# Antibody Fv substitutions against a Hypholoma sublateritium protein

Target, a fungal-type protein kinase domain-containing protein (possibly a single domain of it): MVQLIGYRFNGPNLCRLAKGMVGQDCTVLLAALGLILEEFEERPDGFRIEAIPPPDNDPLAEDVNIIFVIWASSRREPIPFKKVRRLPRMQEAKDFLRDKGFPEIDQWRLIRTYLD

Starting Fv, heavy chain (HC) and light chain (LC): VH: EVQLQESGPSLVKPSQTLSLTCSVTGDSVDSDAWSWIRKFPGNKLEYMGYIINDGHTNYHPSLKSRISITRDTSKNQYYLQLNSVTTEDTATYYCASTNKYVWGAGTTVTVSS VL: DIVLTQSPATLSVTPGDSVSLSCRASQSISYLLHWYQQKSHESPRLLIKYANRLDSGIPSRFSGSGSGTDFTLSINSVETEDFGMYFCQQVYRSLFTFGGGTKLEIK

A model of the two together, with the target as the first chain:
């Protein structure tokens, strides 16, 4: 089990990320996901994404979700978001995402999720 | 309601080009990732590729040298072209919508001399 | 690149039996797997989206489970209309590949 902290991308933001990463104006969520996953396969800057299930108990949640990973740990005990926000990696991630078409990234909330 | 219908030849000779048309009704050919999928004798499905709203395509690596998927938005159709066919290309060919999960009825193409 | 291995290849059952069909991926695909049914002379029909989400209009006797590499389609109390082919499809990578299929047939 791996704890992940980062930013969730789904819905129109997934397509917007694909456009920022590869320049394709794809409006189909699964096609956009495929483009993004391919682009993140072996990045030299070490940024990674993971496909994650939608939030529990939300029937209106988007089906296709990824997390842009800022921090990961094999430990189950949740790390406080304050500690993650202080990492140099946090600012690097925001700068990267601003460059990819997300100038509003400072207004986004971190999420925590667990993968098997 | 979205409907898809394949059309084209049922018999093609080896080394020729297989050309199929998918006619889309109830949706715009610009609104989805439109795919071609085929089912071989023996009930094996192969995802051949798709075309998306901005005209970009993605093809199965084993077909990449001989496949082309194109569209005509004025006719609301998209097309499969498969060059240099062999008897191993004998299959039922389907067009399908990625977002709506709608499939055409399928068209069986036999490659035989 | 992603290979989906379905087992068993054929499953012979009597109506009323409960069954499980397996799909195994050659690498993790998270939850990004669909299940389709195809009866003779019909087009494939979507049953389950994203591993465990029943598509609209599909009977509740169908359910899906699993994540990562191991996925299961379950049919609780098979009905005569359920016989046919079942395919898993990965939607993790572009070129949404299919498994080899499981034939569900009457014993």
């Amino acid at each position: 089990m791996v704890q992940l902290i980062g930013y969730r991308f789904n819905g129109p933001n997934l397509c917007r990320l694909a456009k920022g990463m590869v320049g394709q104006d794809c409006t189909v969520l699964l096609a956009a996901l495929g483009l993004i996953l391919e682009e993140f396969e072996e990045r030299p800057d070490g940024f990674r994404i993971e496909a994650i299930p939608p939030p529990d108990n939300d029937p209106l949640a988007e089906d296709v979700n990824i997390i842009f990973v800022i921090w990961a740990s094999s430990r189950r005990e949740p790390i406080p978001f304050k500690k993650v926000r202080r990492l140099p990696r946090m600012q690097e991630a925001k700068d990267f995402l601003r460059d990819k078409g997300f100038p509003e990234i400072d207004q986004w909330r971190l999420i925590r999720t667990y993968l098997d | 309601e979205v409907q898809l219908q394949e059309s084209g030849p049922s018999l093609v000779k080896p080394s020729q080009t297989l050309s199929l048309t998918c006619s889309v009704t109830g949706d715009s050919v610009d609104s989805d990732a439109w795919s071609w999928i085929r089912k071989f004798p023996g009930n094996k499905l192969e995802y051949m590729g798709y075309i998306i709203n901005d005209g970009h395509t993605n093809y199965h690596p084993s077909l990449k040298s001989r496949i082309s998927i194109t569209r005509d938005t004025s006719k609301n159709q998209y097309y499969l072209q498969l060059n240099s066919v062999t008897t191993e290309d004998t299959a039922t060919y389907y067009c399908a919508s990625t977002n709506k999960y709608v499939w055409g009825a399928g068209t069986t193409v036999t490659v035989s001399s | 690149d992603i290979v989906l291995t379905q087992s068993p290849a054929t499953l012979s059952v009597t109506p009323g039996d409960s069954v499980s069909l397996s799909c195994r991926a050659s690498q993790s695909i998270s939850y990004l797997l669909h299940w389709y049914q195809q009866k003779s002379h019909e087009s494939p029909r979507l049953l389950i989206k994203y591993a465990n989400r029943l598509d609209s209009g599909i009977p509740s006797r169908f359910s899906g489970s699993g994540s990562g590499t191991d996925f299961t389609l379950s049919i609780n109390s098979v009905e005569t209309e359920d016989f046919g082919m079942y395919f898993c499809q990965q939607v993790y990578r572009s070129l949404f590949t299919f498994g080899g299929g499981t034939k569900l047939e009457i014993k």

The site comprised a loop at Gln24–Val28, a helical stretch from Leu30 to Glu38, nearby Glu41, and the segments Ala51–Pro54 and Asp63–Asn65. Binder residues carry HC or LC, unprefixed positions belong to the target, and numbering is sequential along each chain.

All structures and outcomes here were computed, and none was measured. Each mutant was compared with the template, the best design up to that point.

## The Asp63 and Gln24 flanks

LC Tyr50, which lay against Asp63 and Val64, was changed to Ile. This mutant ranked lower than the starting design. Ile touched Pro54 and Asp63 but not Val64, and new polar contacts from LC Lys49 and LC Arg53 apparently did not compensate for the missing ring.

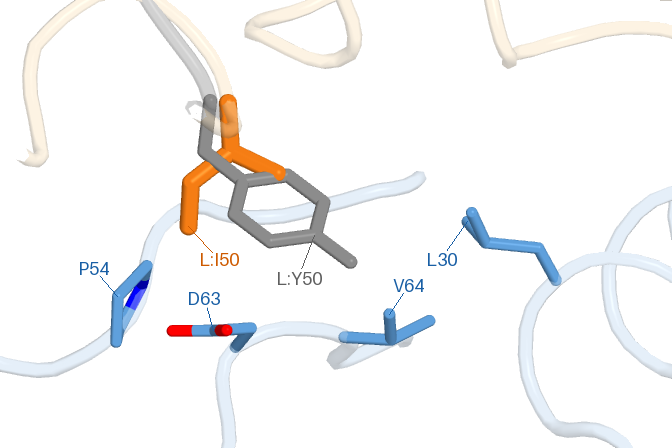
LC Tyr50 (gray) to Ile (orange), with target residues Pro54, Asp63 and Val64 in blue. These views use one predicted model apiece and draw its polar contacts as dashes; the discussion ignores those that don't recur across predictions.

The next mutant combined HC Ile52 to Leu, HC His56 to Gly and LC Arg53 to Lys. The original residues touched Cys26, Gln24 and Asp63, respectively. Predicted binding was essentially unchanged, and the template stayed. Leu reached Gln24 as well as Cys26, perhaps offsetting the near absence of contact from Gly, while Lys preserved the salt bridge to Asp63.

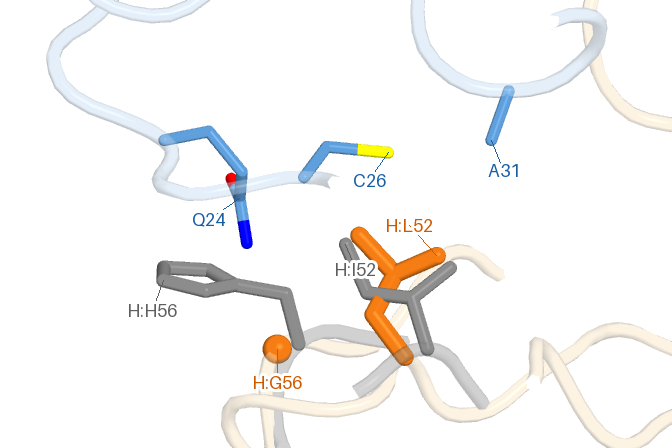
HC Ile52 to Leu and HC His56 to Gly, near Gln24, Cys26 and Ala31.

LC Tyr50 to Ser again replaced the ring over Asp63 and Val64. By the model, this mutant was far less likely to bind. No reliable pose emerged, but Ser was presumably too small to cover that surface.

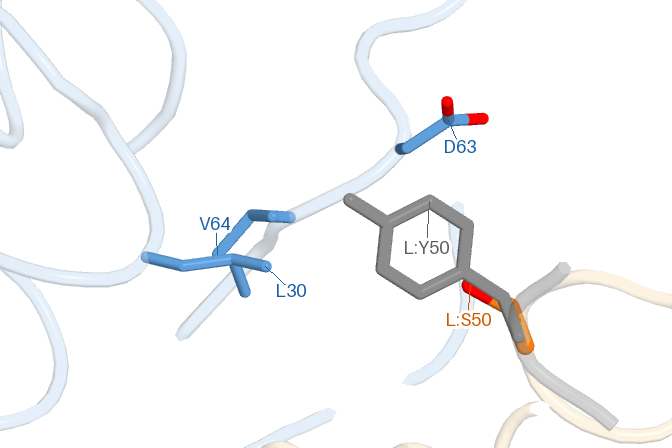
LC Tyr50 to Ser, with Leu30, Asp63 and Val64.

## The helix and its bordering loops

LC Leu32 to Phe was paired with LC Ser94 to Arg. The Leu had rested on Leu33, whereas the Ser only grazed Ala31, Gly34 and Leu35. Together the substitutions were predicted to boost binding, and both entered the template. Phe spanned Leu30, Leu33, Ala51 and Val64, and Arg formed a salt bridge with Glu38, although LC Ser30 lost its hydrogen bond to Ala51. Fuller hydrophobic packing, charge pairing or both could explain the gain.

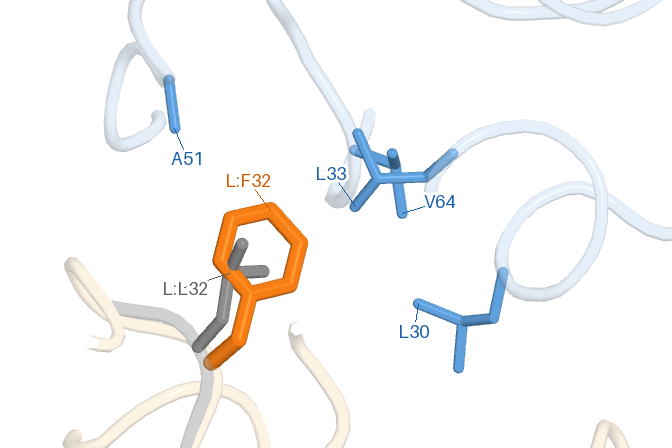
LC Leu32 to Phe, among Leu30, Leu33, Ala51 and Val64.

HC Asn53 to Gln was made with HC Asn99 to Lys. The first Asn hydrogen-bonded to Thr27 and to the backbone of Asp25 and Thr27; the second scarcely reached Val28. The mutant ranked about level with the template and was not retained. Gln kept only the bond to the Thr27 side chain, Lys packed against Val28, and LC Arg93 lost its salt bridge to Glu41. Gains and losses may have cancelled.

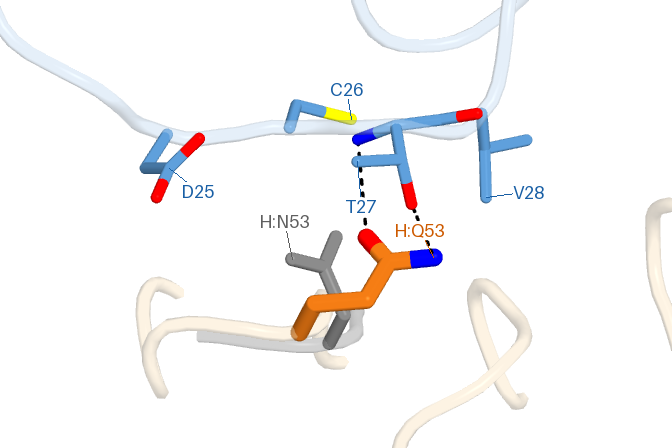
HC Asn53 to Gln, beside the Asp25–Val28 loop.

LC Ser30 to Asp, LC Tyr31 to Asn and LC Asn52 to Ser were introduced together. The Ser and Asn had little or no contact, but the Tyr packed along Ala51–Pro54 and hydrogen-bonded to the backbone of Ile52, Asp63 and Asn65. Predicted binding was greatly diminished, and the model found no dependable pose. Loss of the Tyr was the most plausible cause, though it was not tested alone.

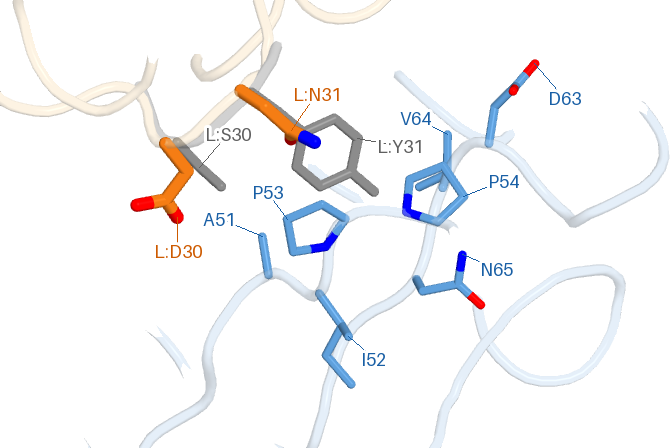
LC Tyr31 to Asn and LC Ser30 to Asp, overlaid on the template's pose near Ala51–Pro54 and Asp63–Asn65.

HC Ala33, in slight contact with Val28, was changed to Val. The mutant ranked much lower. Val did pack against Val28, so the contacts alone did not explain the drop; a branched side chain may have crowded a tight space.

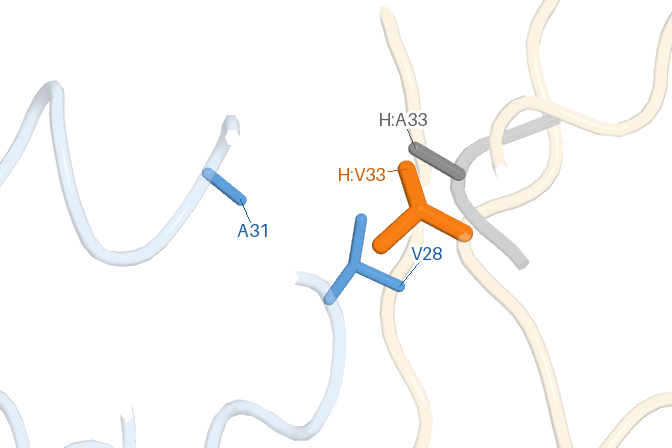
HC Ala33 to Val, with Val28 and Ala31.

HC Asn99 to Lys, LC Ser30 to Ala and LC Arg53 to Lys were then combined. The Asn and Ser had brushed Val28 and Ala51, respectively, and the Arg had lain on Pro54 while pairing with Asp63. This mutant was more likely to bind, by the model, and became the template. HC Lys99 packed on Val28, LC Lys53 packed on Asp63 and kept the salt bridge, and LC Ala30 remained marginal. Closer packing may have helped, but no single substitution could be credited, and each Lys had already appeared in a neutral combination.

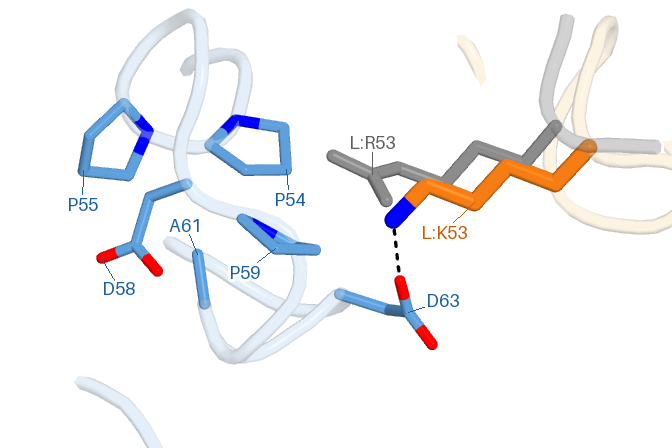
LC Arg53 to Lys, near Pro54, Asp58, Ala61 and Asp63.

## HC CDR2 and the Gln24–Cys26 segment

HC Asn58, which had no lasting target contact, was changed to His. The ranking hardly moved, and the substitution was left out. His gained a hydrogen bond to Gln24, which may have been too exposed to add much.

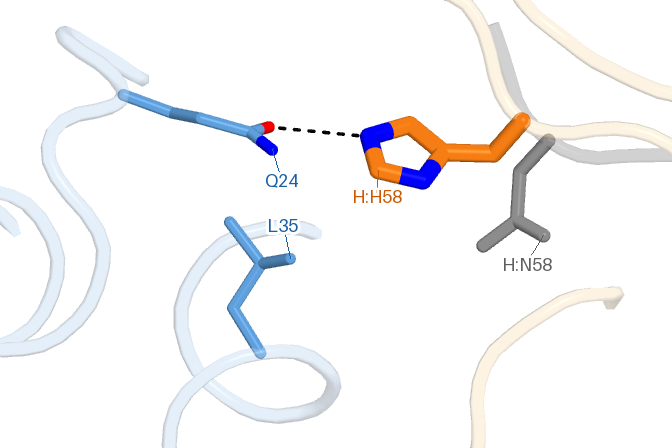
HC Asn58 to His, with Gln24 and Leu35.

HC Ile52 to Gly removed a side chain that had leaned on Cys26. The substitution was predicted to boost binding and was carried forward. Gly made no stable contact itself, but HC Asp54 now packed against Asp25 and HC Thr98 against Val28. Less bulk or a freer backbone may have let the loop settle. The same contacts had appeared in the neutral HC His58 mutant, however, so they were not a sufficient explanation.

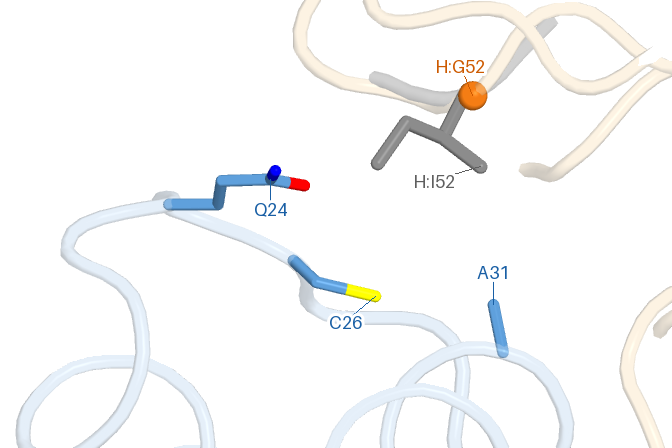
HC Ile52 to Gly, near Gln24, Cys26 and Ala31.

HC Asp54 to Glu was combined with LC Tyr50 to Asp and LC Tyr92 to Asn. HC Asp54 had hydrogen-bonded to the Asp25 backbone, LC Tyr50 had covered Asp63 and Val64, and LC Tyr92 had touched Leu37. The mutant ranked far lower and could not be placed with confidence. Removing aromatic packing and setting a negative charge beside Asp63 could both have contributed.

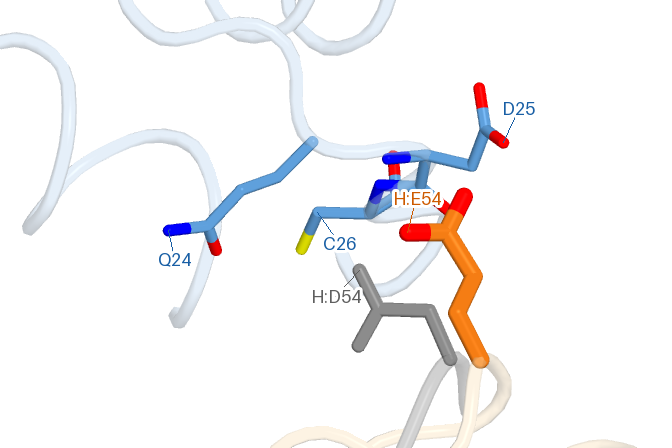
HC Asp54 to Glu, overlaid on the template's pose beside Gln24, Asp25 and Cys26.

## The hydrophobic patch and the polar rim

LC Phe32, which bridged Leu30, Leu33, Ala51 and Val64, was changed to Ile. Predicted binding diminished. Ile only skimmed Leu30, Leu33 and Ala51 and missed Val64, while polar contacts to Asp25 and Glu41 were lost elsewhere. As with the original Leu, the aliphatic side chain seemed too small for the patch.

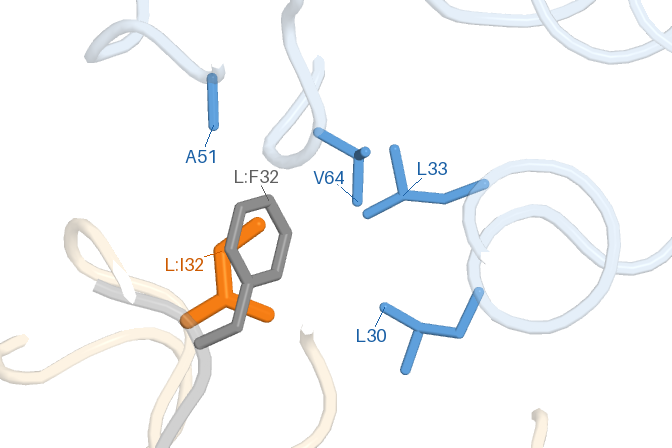
LC Phe32 to Ile, among Leu30, Leu33, Ala51 and Val64.

LC Tyr50 to Ile was repeated on the current template, where the ring still covered Asp63 and Val64. The model made this mutant much less likely to bind. Ile retained only a faint contact with Asp63, and the LC Arg93 salt bridge disappeared. Hydrophobicity alone evidently could not replace the ring's breadth.

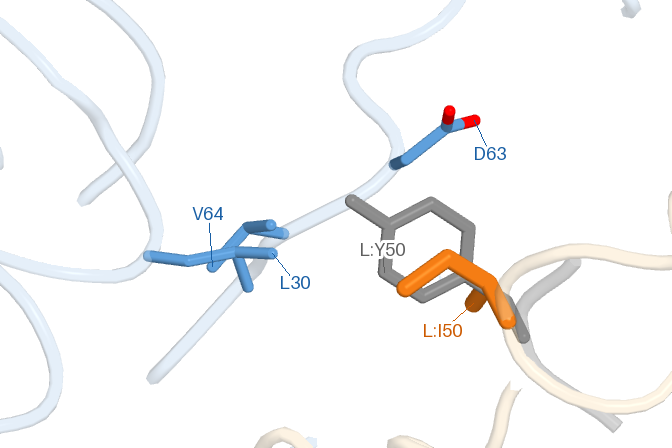
LC Tyr50 to Ile, with Leu30, Asp63 and Val64.

HC Asp32, which lightly touched Val28, was changed to Asn. A much lower ranking followed. Asn made the same slight contact, and HC Thr98 no longer packed on Val28. These small differences did not account for so large an effect; the Asp may have supported the binder's own loop structure.

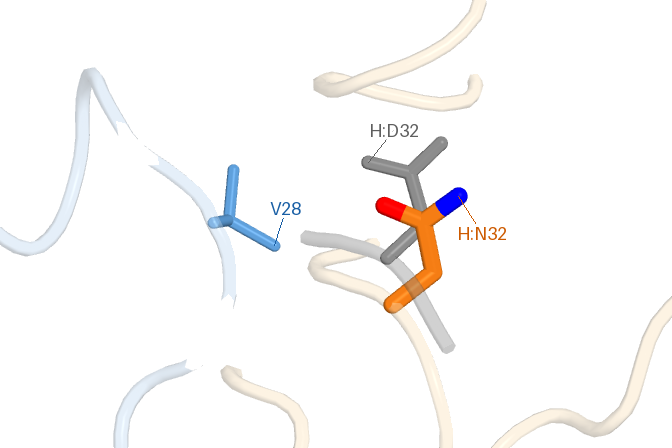
HC Asp32 to Asn, next to Val28.

LC Arg93 to Gln and LC Arg94 to Met replaced the salt-bridge partners of Glu41 and Glu38; LC Arg94 had also lain along Gly34 and Leu35. The pair was predicted to diminish binding sharply. Gln hardly reached Glu41, and Met held no persistent contact. Positive charge probably mattered at this acidic edge, although the two positions were not separated.

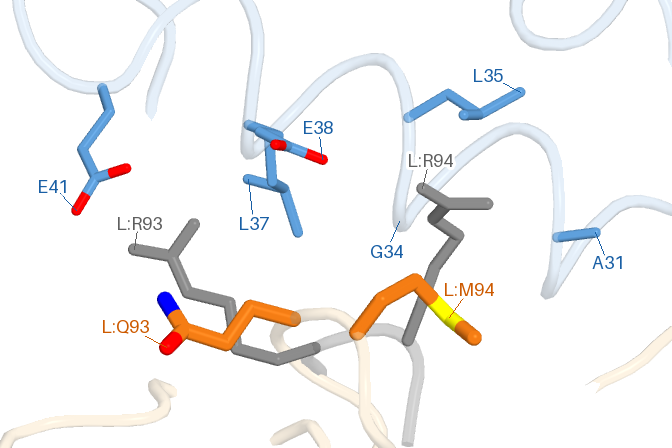
LC Arg94 to Met and LC Arg93 to Gln, facing Gly34, Leu35, Glu38 and Glu41.

HC Asp54 to Tyr exchanged the residue bonded to the Asp25 backbone for a large ring. This mutant ranked far below the template. Tyr spread over Gln24, Asp25 and Cys26, but the hydrogen bond was gone, as was the packing of HC His56 on Gln24 and LC Phe32 on Leu30. The short polar side chain appeared to suit this loop better than added surface did.

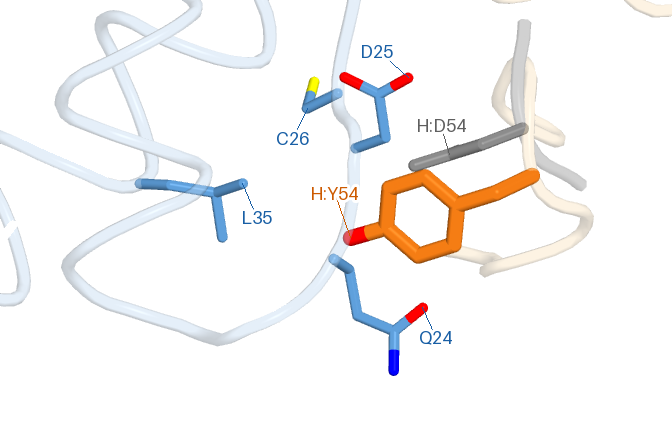
HC Asp54 to Tyr, with Gln24, Asp25 and Cys26.

LC Val91, in contact with Leu30, was changed to Phe. By the model, binding became less likely. The new ring also touched Leu30, but LC Phe32 no longer did, suggesting that the rings competed for space.

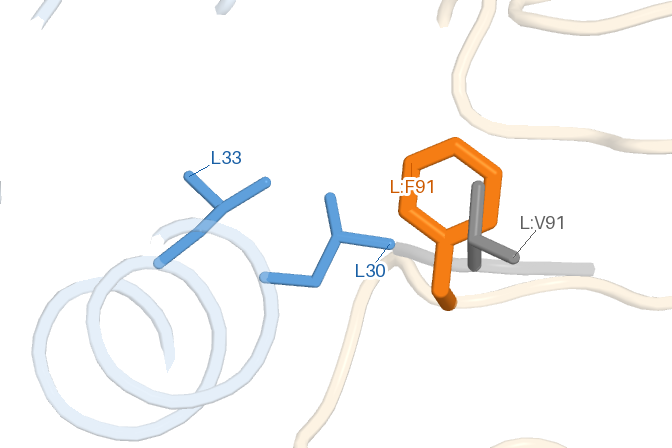
LC Val91 to Phe, with Leu30 and Leu33.

## The resulting interface

The best design was the template established by HC Ile52 to Gly. It also carried HC Lys99 and LC Ala30, Phe32, Lys53 and Arg94. It ranked far higher than the starting Fv, and its modelled interface was confident.

Final sequence: VH: EVQLQESGPSLVKPSQTLSLTCSVTGDSVDSDAWSWIRKFPGNKLEYMGYIGNDGHTNYHPSLKSRISITRDTSKNQYYLQLNSVTTEDTATYYCASTKKYVWGAGTTVTVSS VL: DIVLTQSPATLSVTPGDSVSLSCRASQSIAYFLHWYQQKSHESPRLLIKYANKLDSGIPSRFSGSGSGTDFTLSINSVETEDFGMYFCQQVYRRLFTFGGGTKLEIK

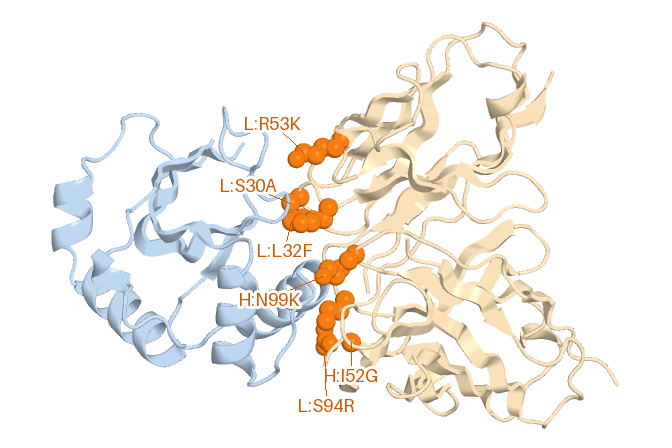
The final complex, with the target in pale blue, the binder in pale orange and side chains that differ from the start as orange spheres.

The predictions favored aromatic side chains at LC Phe32, over the hydrophobic patch around Leu30 and Leu33, and at LC Tyr50, over Asp63 and Val64. Less directly, they supported LC Tyr31, with its hydrogen bonds to the target backbone. Basic residues suited the acidic rim, with LC Arg94 at Glu38, LC Arg93 at Glu41 and LC Lys53 at Asp63. The Gln24–Val28 loop was best met by the short polar HC Asn53 and HC Asp54, with Gly at HC 52, Lys at HC 99 and HC Asp32 left intact.

The changes to avoid, by the model, were shrinking the LC aromatics, neutralizing both arginines of LC CDR3, and adding bulk at HC Ala33, HC Asp54 or LC Val91, where larger side chains touched the target yet ranked lower.